A methionine projects from a helix at one side of this site on a bacterial short chain dehydrogenase. Beyond it lie a loop, a β-strand and a largely nonpolar helical face. The starting design, a 65-residue minibinder, laid its first helix across this surface and paired its third strand with the target's strand.

Target sequence: MVGLTKSAALEYARKGIRVNAVCPGVIRTAMTERAVAQRPEREAFINNLHPMGRIGEPDEIAATALWLCSPAASFITGQALAVDGGMLAR

Starting binder: GPPPPDTVFVRDSLGFRVELSPDTSREEAKRRVVELLESMYDDLEKKGIPYDPRKNPLIVIIINR

In silico complex, binder last:
Amino acid sequence: MVGLTKSAALEYARKGIRVNAVCPGVIRTAMTERAVAQRPEREAFINNLHPMGRIGEPDEIAATALWLCSPAASFITGQALAVDGGMLAR
Amino acid sequence: GPPPPDTVFVRDSLGFRVELSPDTSREEAKRRVVELLESMYDDLEKKGIPYDPRKNPLIVIIINR
Repeated sequence: MVGLTKSAALEYARKGIRVNAVCPGVIRTAMTERAVAQRPEREAFINNLHPMGRIGEPDEIAATALWLCSPAASFITGQALAVDGGMLAR
Repeated sequence: GPPPPDTVFVRDSLGFRVELSPDTSREEAKRRVVELLESMYDDLEKKGIPYDPRKNPLIVIIINR
């Protein structure tokens, strides 16, 4: 089945609108910090879900999203980009 | 059809999305990313669904150029 990203990208391509997705891993927020507070084994488990050995920062997602909006990505549409420290690669 | 958006985060199965435009500052983009993620985490907690990006929905960006 064609995903929402692909369908929207195709629908809007001739109108000069690009449609892409960012698929983050676990990202450091107040809620994820609370979820691992005083639980070092849970924190280690979550870090190790990522081949890079750590969770991501909000800025790492935001910067990628802004780059996808920029002219540097002008020929990119219909893509789902994992920004997940390698999680979905395995 | 509806007017094209400037830039939109859309999350498929949980219905979360955030909009960015080409002139959105990096700090504003970061703030909206945090809001989206915390809304998603809160919704998963209320539904009793473990947060696991391998099993949970994607964030979709709609980029207007």

All structures and outcomes here were computed, not measured, and real binding may differ. Each mutant was made from the best design so far, called the template, and compared with it.

## Mutant 1

The Phe9Ile+Thr24Ala+Tyr41Leu mutant was predicted to engage the target less strongly than the template did. Leu41 kept target Met31 but lost the tyrosine's packing on Thr29 and Thr32 and its hydrogen bond to the Ile27 backbone. Ile9 lost target Ala65, while position 24 stayed peripheral. The binder's strand pairing also slipped by one residue, so the cost could have had several sources.

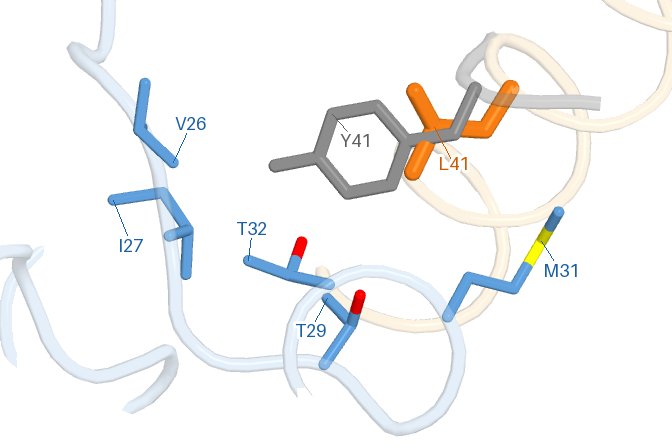
Tyr41Leu near target Ile27, Thr29, Met31 and Thr32, with the old side chain gray, the new one orange and target residues blue. Here and below, any dashes link polar atoms that lie close in one sampled model; only those that persist from model to model count as bonds in the text.

## Mutant 2

For Arg26Tyr+Leu58Lys+Ile61Val, predicted affinity was higher, and this became the template. The local contacts did not explain why. Tyr26 kept target Leu66 but gave up a salt bridge to Asp59, Val61 loosened its hold on the target's strand and helix, and Lys58 remained marginal. The gain may have arisen along the binder's helix, where Asp42 formed a salt bridge with target Arg34 and Glu45 reached target Met31.

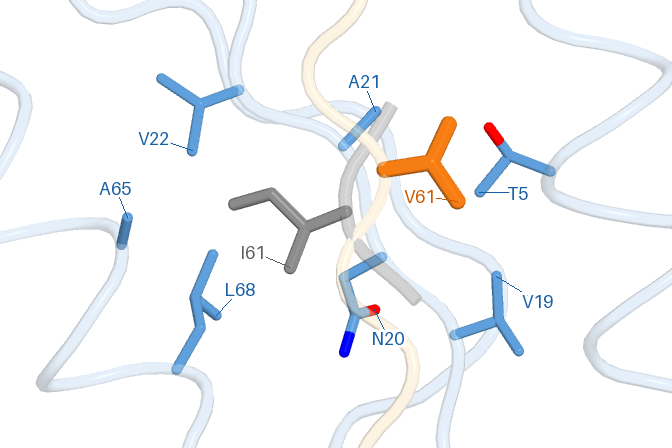
Ile61Val near target Asn20, Val22, Ala65 and Leu68.

## Mutant 3

Leu37Ile+Tyr51Leu+Ile63Val looked like an improvement in the prediction and was carried forward. Ile37 added target Pro58 and Ala62 to its contact with target Ile61. Val63 made a backbone hydrogen bond with target Arg18 and packed on Arg18 and Cys69, where isoleucine had only grazed the strand. These gains perhaps outweighed the shrinkage at position 51, which lost target Val26 and a hydrogen bond to Gly25.

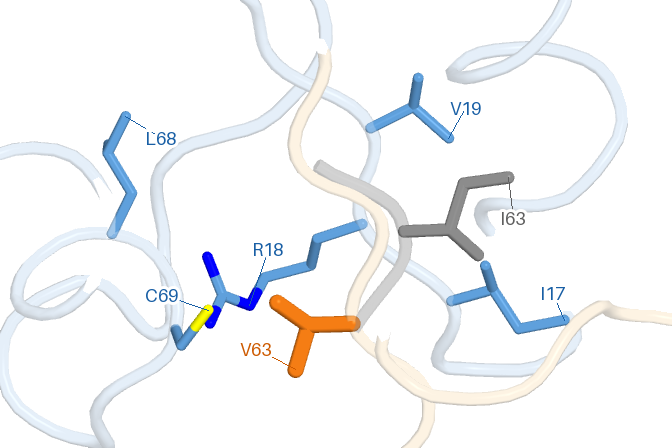
Ile63Val beside target Arg18 and Cys69.

## Mutant 4

I'd call Asp42Tyr+Lys58Tyr+Val63Leu a heavy loser for predicted binding. Tyr42 traded the salt bridge with target Arg34 for packing on Met31. Leu63 kept its backbone bond to target Arg18 but stopped packing against it, and Tyr58 added target Val2. Extra aromatic contact apparently could not replace a charge pair and a close strand fit.

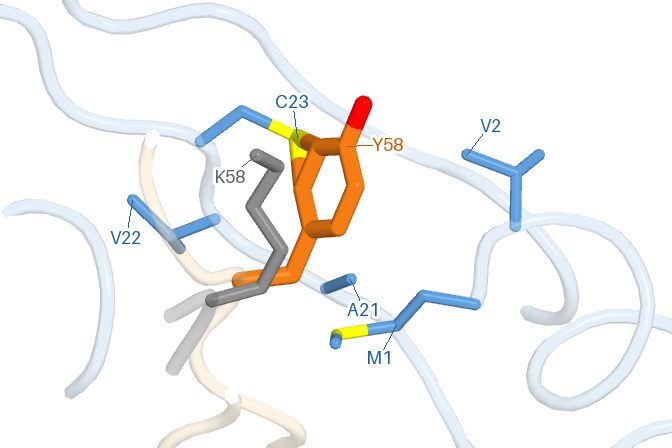
Lys58Tyr near target Met1, Val2 and Cys23.

## Mutant 5

With Leu20Ile+Val61Met, the modelled association seemed to hold, and the template was kept. In the template, Val61 by now bonded to the backbone of target Asn20 and packed on Ala65 and Leu68. Methionine preserved all this and added packing on target Asn20, Ala21, Val22 and Cys69, while position 20 stayed peripheral. The position evidently had room, but filling it brought no clear benefit.

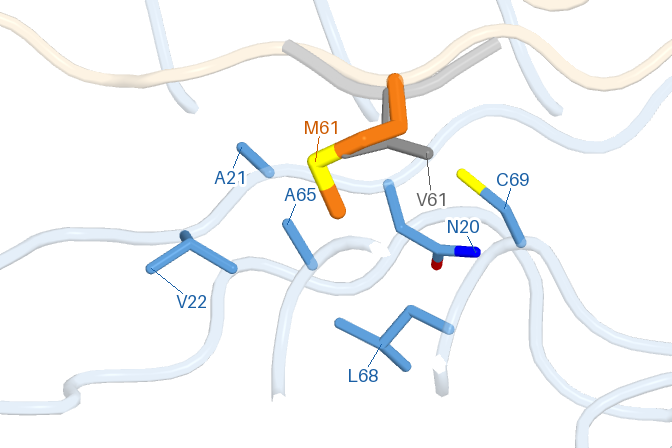
Val61Met among target Asn20, Val22, Ala65, Leu68 and Cys69.

## Mutant 6

The Val33Ile+Ile59Leu mutant was predicted to engage the target more strongly and became the template. One extra carbon let Ile33 reach target Leu66 as well as Ala62, plausibly improving the nonpolar fit between the helices, although binder Ile37 lost target Pro58. Leu59 kept the same backbone bond to target Val22, so any contribution from it was not apparent in the contacts.

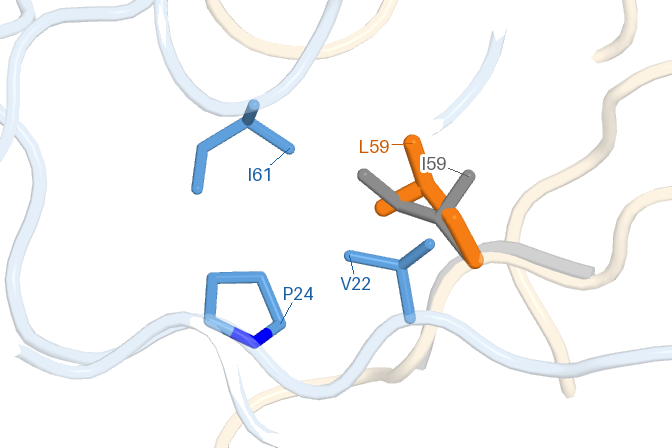
Ile59Leu near target Val22, Pro24 and Ile61.

## Mutant 7

Computed affinity for Ala29Tyr+Val60Ile was far lower than the template's. Tyr29 packed only on target Leu66, as alanine had. Ile60 gained target Met1 and Ala21, while binder Arg11 lost Met1. These modest changes hardly explained the drop, though a ring may have been too bulky where a methyl group already reached the target.

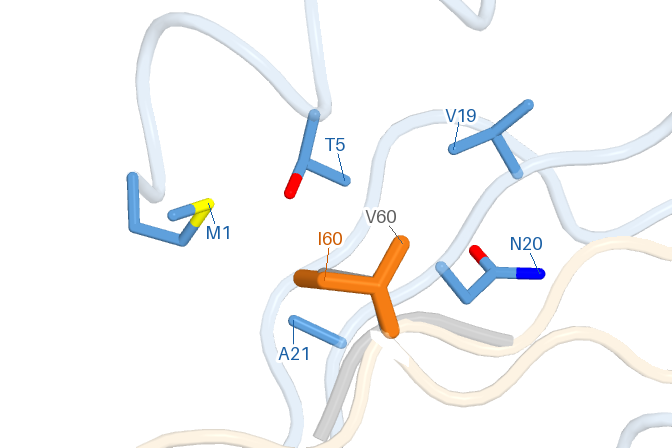
Val60Ile near target Met1 and Ala21.

## Mutant 8

Glu45Gln+Val63Ala+Asn64Thr looked like a step backward in the model. Gln45 still packed on target Met31 but, being neutral, lost the salt bridge with Arg34. Thr64 lost target Ile17, whereas Ala63 kept valine's partners. The missing charge and the looser strand end were both plausible causes.

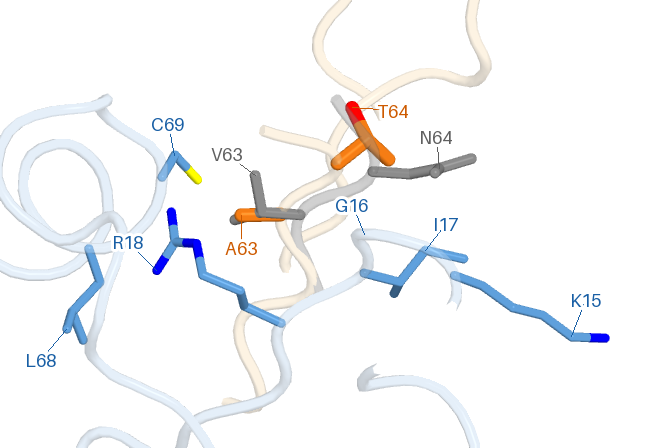
Val63Ala+Asn64Thr near target Gly16, Ile17, Arg18 and Cys69.

## Mutant 9

I'd call Tyr41Arg+Pro53Ser+Val63Ile a loser for predicted binding, by a wide margin. Tyr41 had hydrogen-bonded to the backbones of target Gly25 and Ile27 and packed on Ile27, Thr29 and Met31; arginine kept only Thr29. Ser53 exchanged proline's packing on target Gly25, Val26, Leu49 and Met87 for a hydrogen bond to Asp84. Ile63 kept valine's contacts, so losing the two rings around the target loop was the likelier cause.

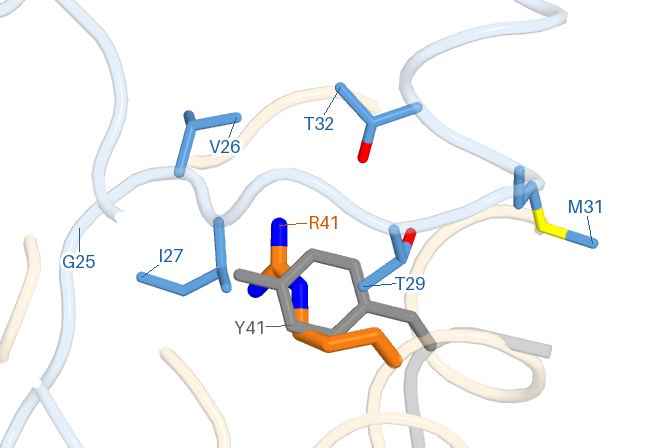
Tyr41Arg near target Gly25, Ile27, Thr29 and Met31.

## Mutant 10

With Glu45Ile+Val60Lys+Arg65Asn, the predicted association deteriorated sharply. Ile45 added target Thr32 but lost the salt bridge with Arg34. Lys60 reached target Met1 and Cys23, and Asn65 bonded to the Arg18 backbone in place of arginine's bond to Cys69. Binder Glu38 also lost its bond to target Ala30, and binder Tyr41 left Met31, suggesting a disturbed helix placement.

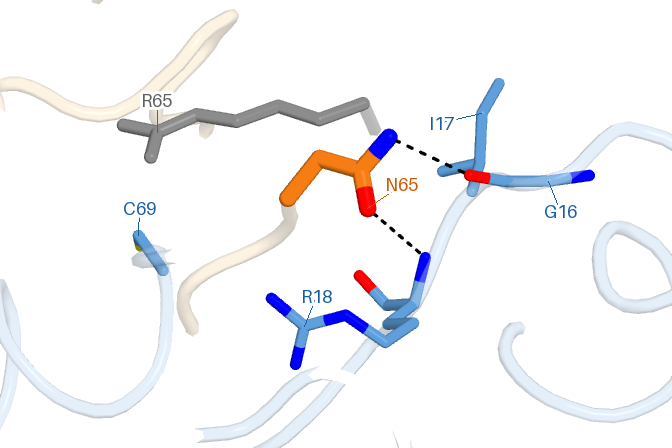
Arg65Asn near target Arg18 and Cys69, with the old binder laid onto the new pose.

## Mutant 11

The Leu51Tyr+Leu59Ile+Arg65Pro mutant bound less strongly in the prediction. Tyr51 packed on target Met31, which leucine had merely brushed, and Ile59 kept the bond to target Val22. Pro65 rested on target Gly16 but lost the hydrogen bond to Cys69. That loss may have mattered, as may the reversal of two mutations from earlier successful mutants.

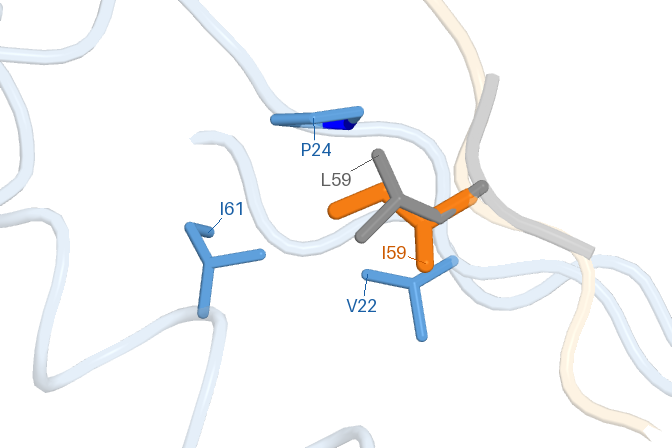
Leu59Ile near target Val22, Pro24 and Ile61.

## Mutant 12

Predicted affinity fell steeply for Lys30Tyr+Val34Lys, despite a richer set of contacts. Tyr30 kept target Leu66, added Asp59, Ala62 and Ala63, and bonded to the Asp59 backbone. Lys34 kept valine's packing on target Pro58 and Asp59 and added a salt bridge to the latter. The contacts offered no explanation, though crowding between the helices was one possibility.

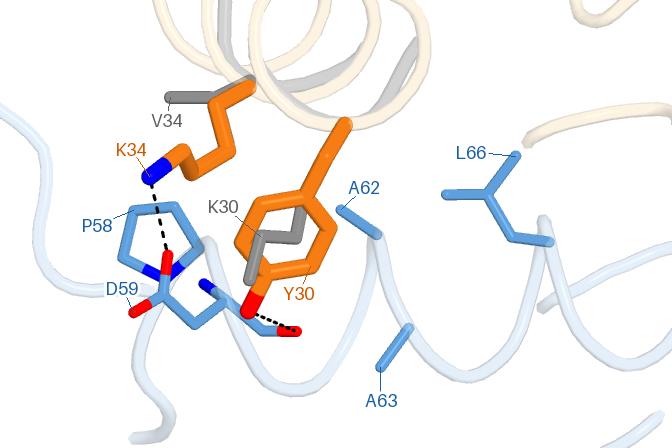
Lys30Tyr+Val34Lys facing target Pro58, Asp59, Ala62, Ala63 and Leu66.

## Mutant 13

Asp6Trp+Glu38Leu+Asn56Lys looked like a large step backward in the model. Leu38 kept target Thr29 and gained Pro58, but its nonpolar side chain could not bond to the Ala30 backbone. Lys56 lost asparagine's bond to the backbone of target Gly25. Trp6 found target Cys69, yet the added packing seemingly did not repay two lost hydrogen bonds.

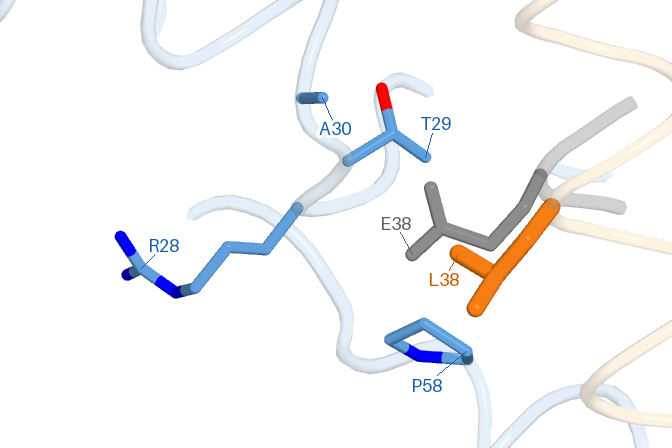
Glu38Leu near target Thr29, Ala30 and Pro58.

## Mutant 14

I'd call Ile37Leu+Ser39Ala neutral for predicted binding, and the template stayed. Leu37 kept target Ile61 and added Pro58, while position 39 made no lasting contact as either residue. This nonpolar patch appeared to accept either isomer.

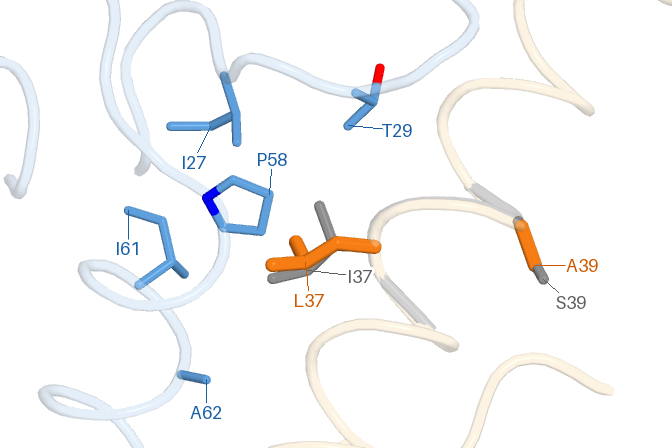
Ile37Leu+Ser39Ala, with target Pro58, Ile61 and Ala62.

## Mutant 15

With Lys30Trp+Tyr41Val+Leu59Phe, the predicted association deteriorated greatly. The model could not place the binder reliably, so no new contacts could be read. Valine lacked the reach and hydroxyl that Tyr41 had used on the target loop, and large rings replaced residues beside target Leu66 and Val22. Any of the three could have been responsible.

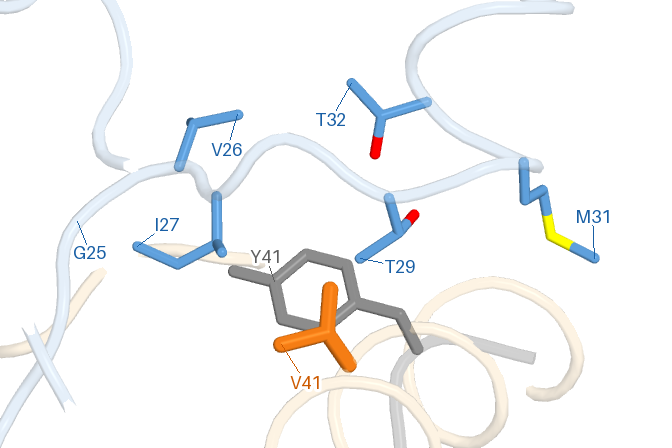
Tyr41Val, with target Gly25, Ile27, Thr29 and Met31.

## Mutant 16

The Leu59Val+Ile62Gln mutant was expected to engage the target less strongly. Val59 kept the backbone bond to target Val22, and Gln62 kept Val19 while adding Ile17, but binder Val61 lost target Leu68. A polar amide may have suited those nonpolar neighbours poorly, or position 59 may have preferred leucine's shape.

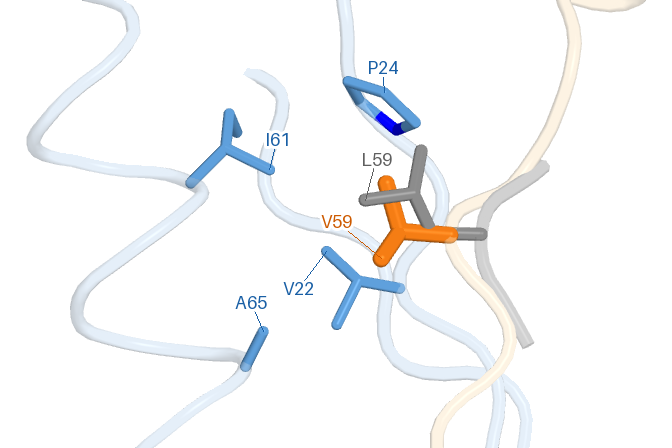
Leu59Val near target Val22, Pro24 and Ile61.

## Mutant 17

Computed affinity was lower for Ile33Val+Leu51Tyr+Val63Ile, which restored three starting residues. Val33 no longer reached target Leu66, and Tyr51 again packed on target Met31. Ile63 gained target Leu68 as binder Val61 lost it, an exchange with no obvious benefit. The result fitted a preference for isoleucine at 33 without isolating it.

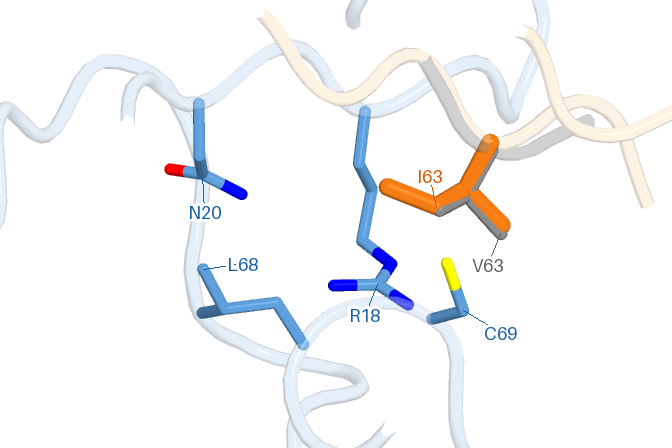
Val63Ile near target Arg18, Leu68 and Cys69.

## Mutant 18

Tyr26Lys+Glu38Asp+Glu45Gln looked like a major step backward in the prediction. Lys26 only skimmed target Leu66, and Gln45 again lost the salt bridge with target Arg34. Asp38 kept its charge and its contact with target Thr29 but lost the bond to Ala30, probably because it was one carbon too short.

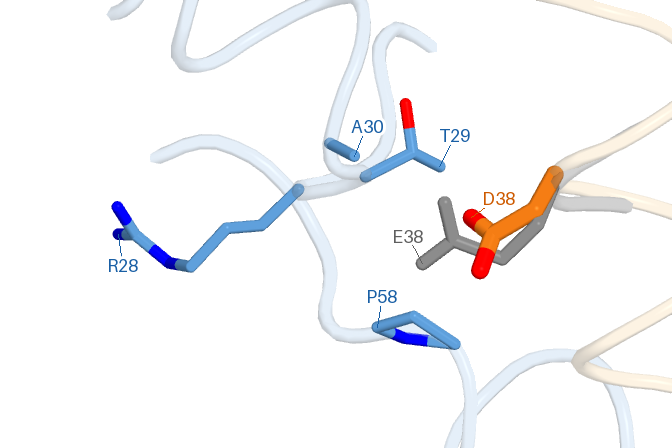
Glu38Asp near target Thr29 and Ala30.

## What the predictions favor

The best design was mutant 6, which was predicted to bind far better than the start, with a confidently modelled interface. It carried Arg26Tyr+Val33Ile+Leu37Ile+Tyr51Leu+Leu58Lys+Ile59Leu+Ile61Val+Ile63Val.

Final binder: GPPPPDTVFVRDSLGFRVELSPDTSYEEAKRRIVELIESMYDDLEKKGIPLDPRKNPKLVVIVNR

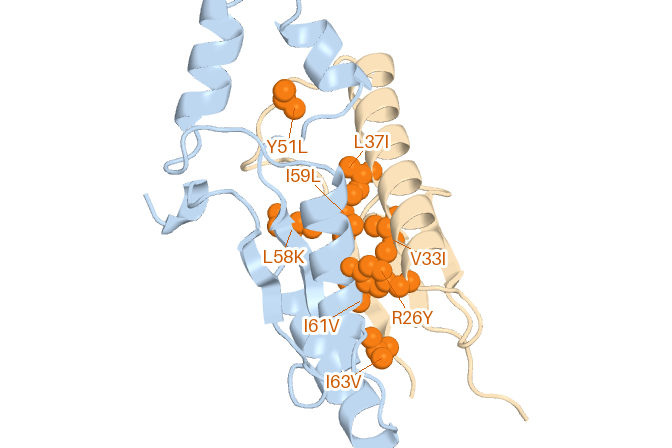
The whole final complex, with the target pale blue, the binder pale orange and side chains that differ from the start as orange spheres.

Every mutant combined mutations, so preferences at single positions remained inferences. Around the target's loop and Met31, the predictions favored precise polar contacts backed by packing. Binder Tyr41 bonded to the backbones of target Gly25 and Ile27, Glu38 to Ala30 and Asn56 to Gly25. Binder Asp42 and Glu45 paired with target Arg34, and binder Pro53 covered target Val26, Leu49 and Met87. Every mutant that replaced one of these six residues fared worse.

Against the target helix from Pro58 to Leu66, the predictions favored mostly aliphatic side chains on the binder: Ala29, Val34, isoleucine at 33 and isoleucine or leucine at 37. Tyr26 and Lys30 completed the cover over target Leu66.

Along the target's strand, they favored backbone pairing of binder positions 59, 61 and 63 with target Val22, Asn20 and Arg18. Leucine suited 59, valine or methionine 61, and valine 63. Binder Arg65 bonded to target Cys69 at one end, and binder Arg11 to target Met1 nearby.

The changes to avoid were aromatic rings at binder positions 29 and 30, removal of the acids facing target Arg34, and trading backbone-directed hydrogen bonds for nonpolar bulk. Additional contacts alone were a poor guide to predicted binding.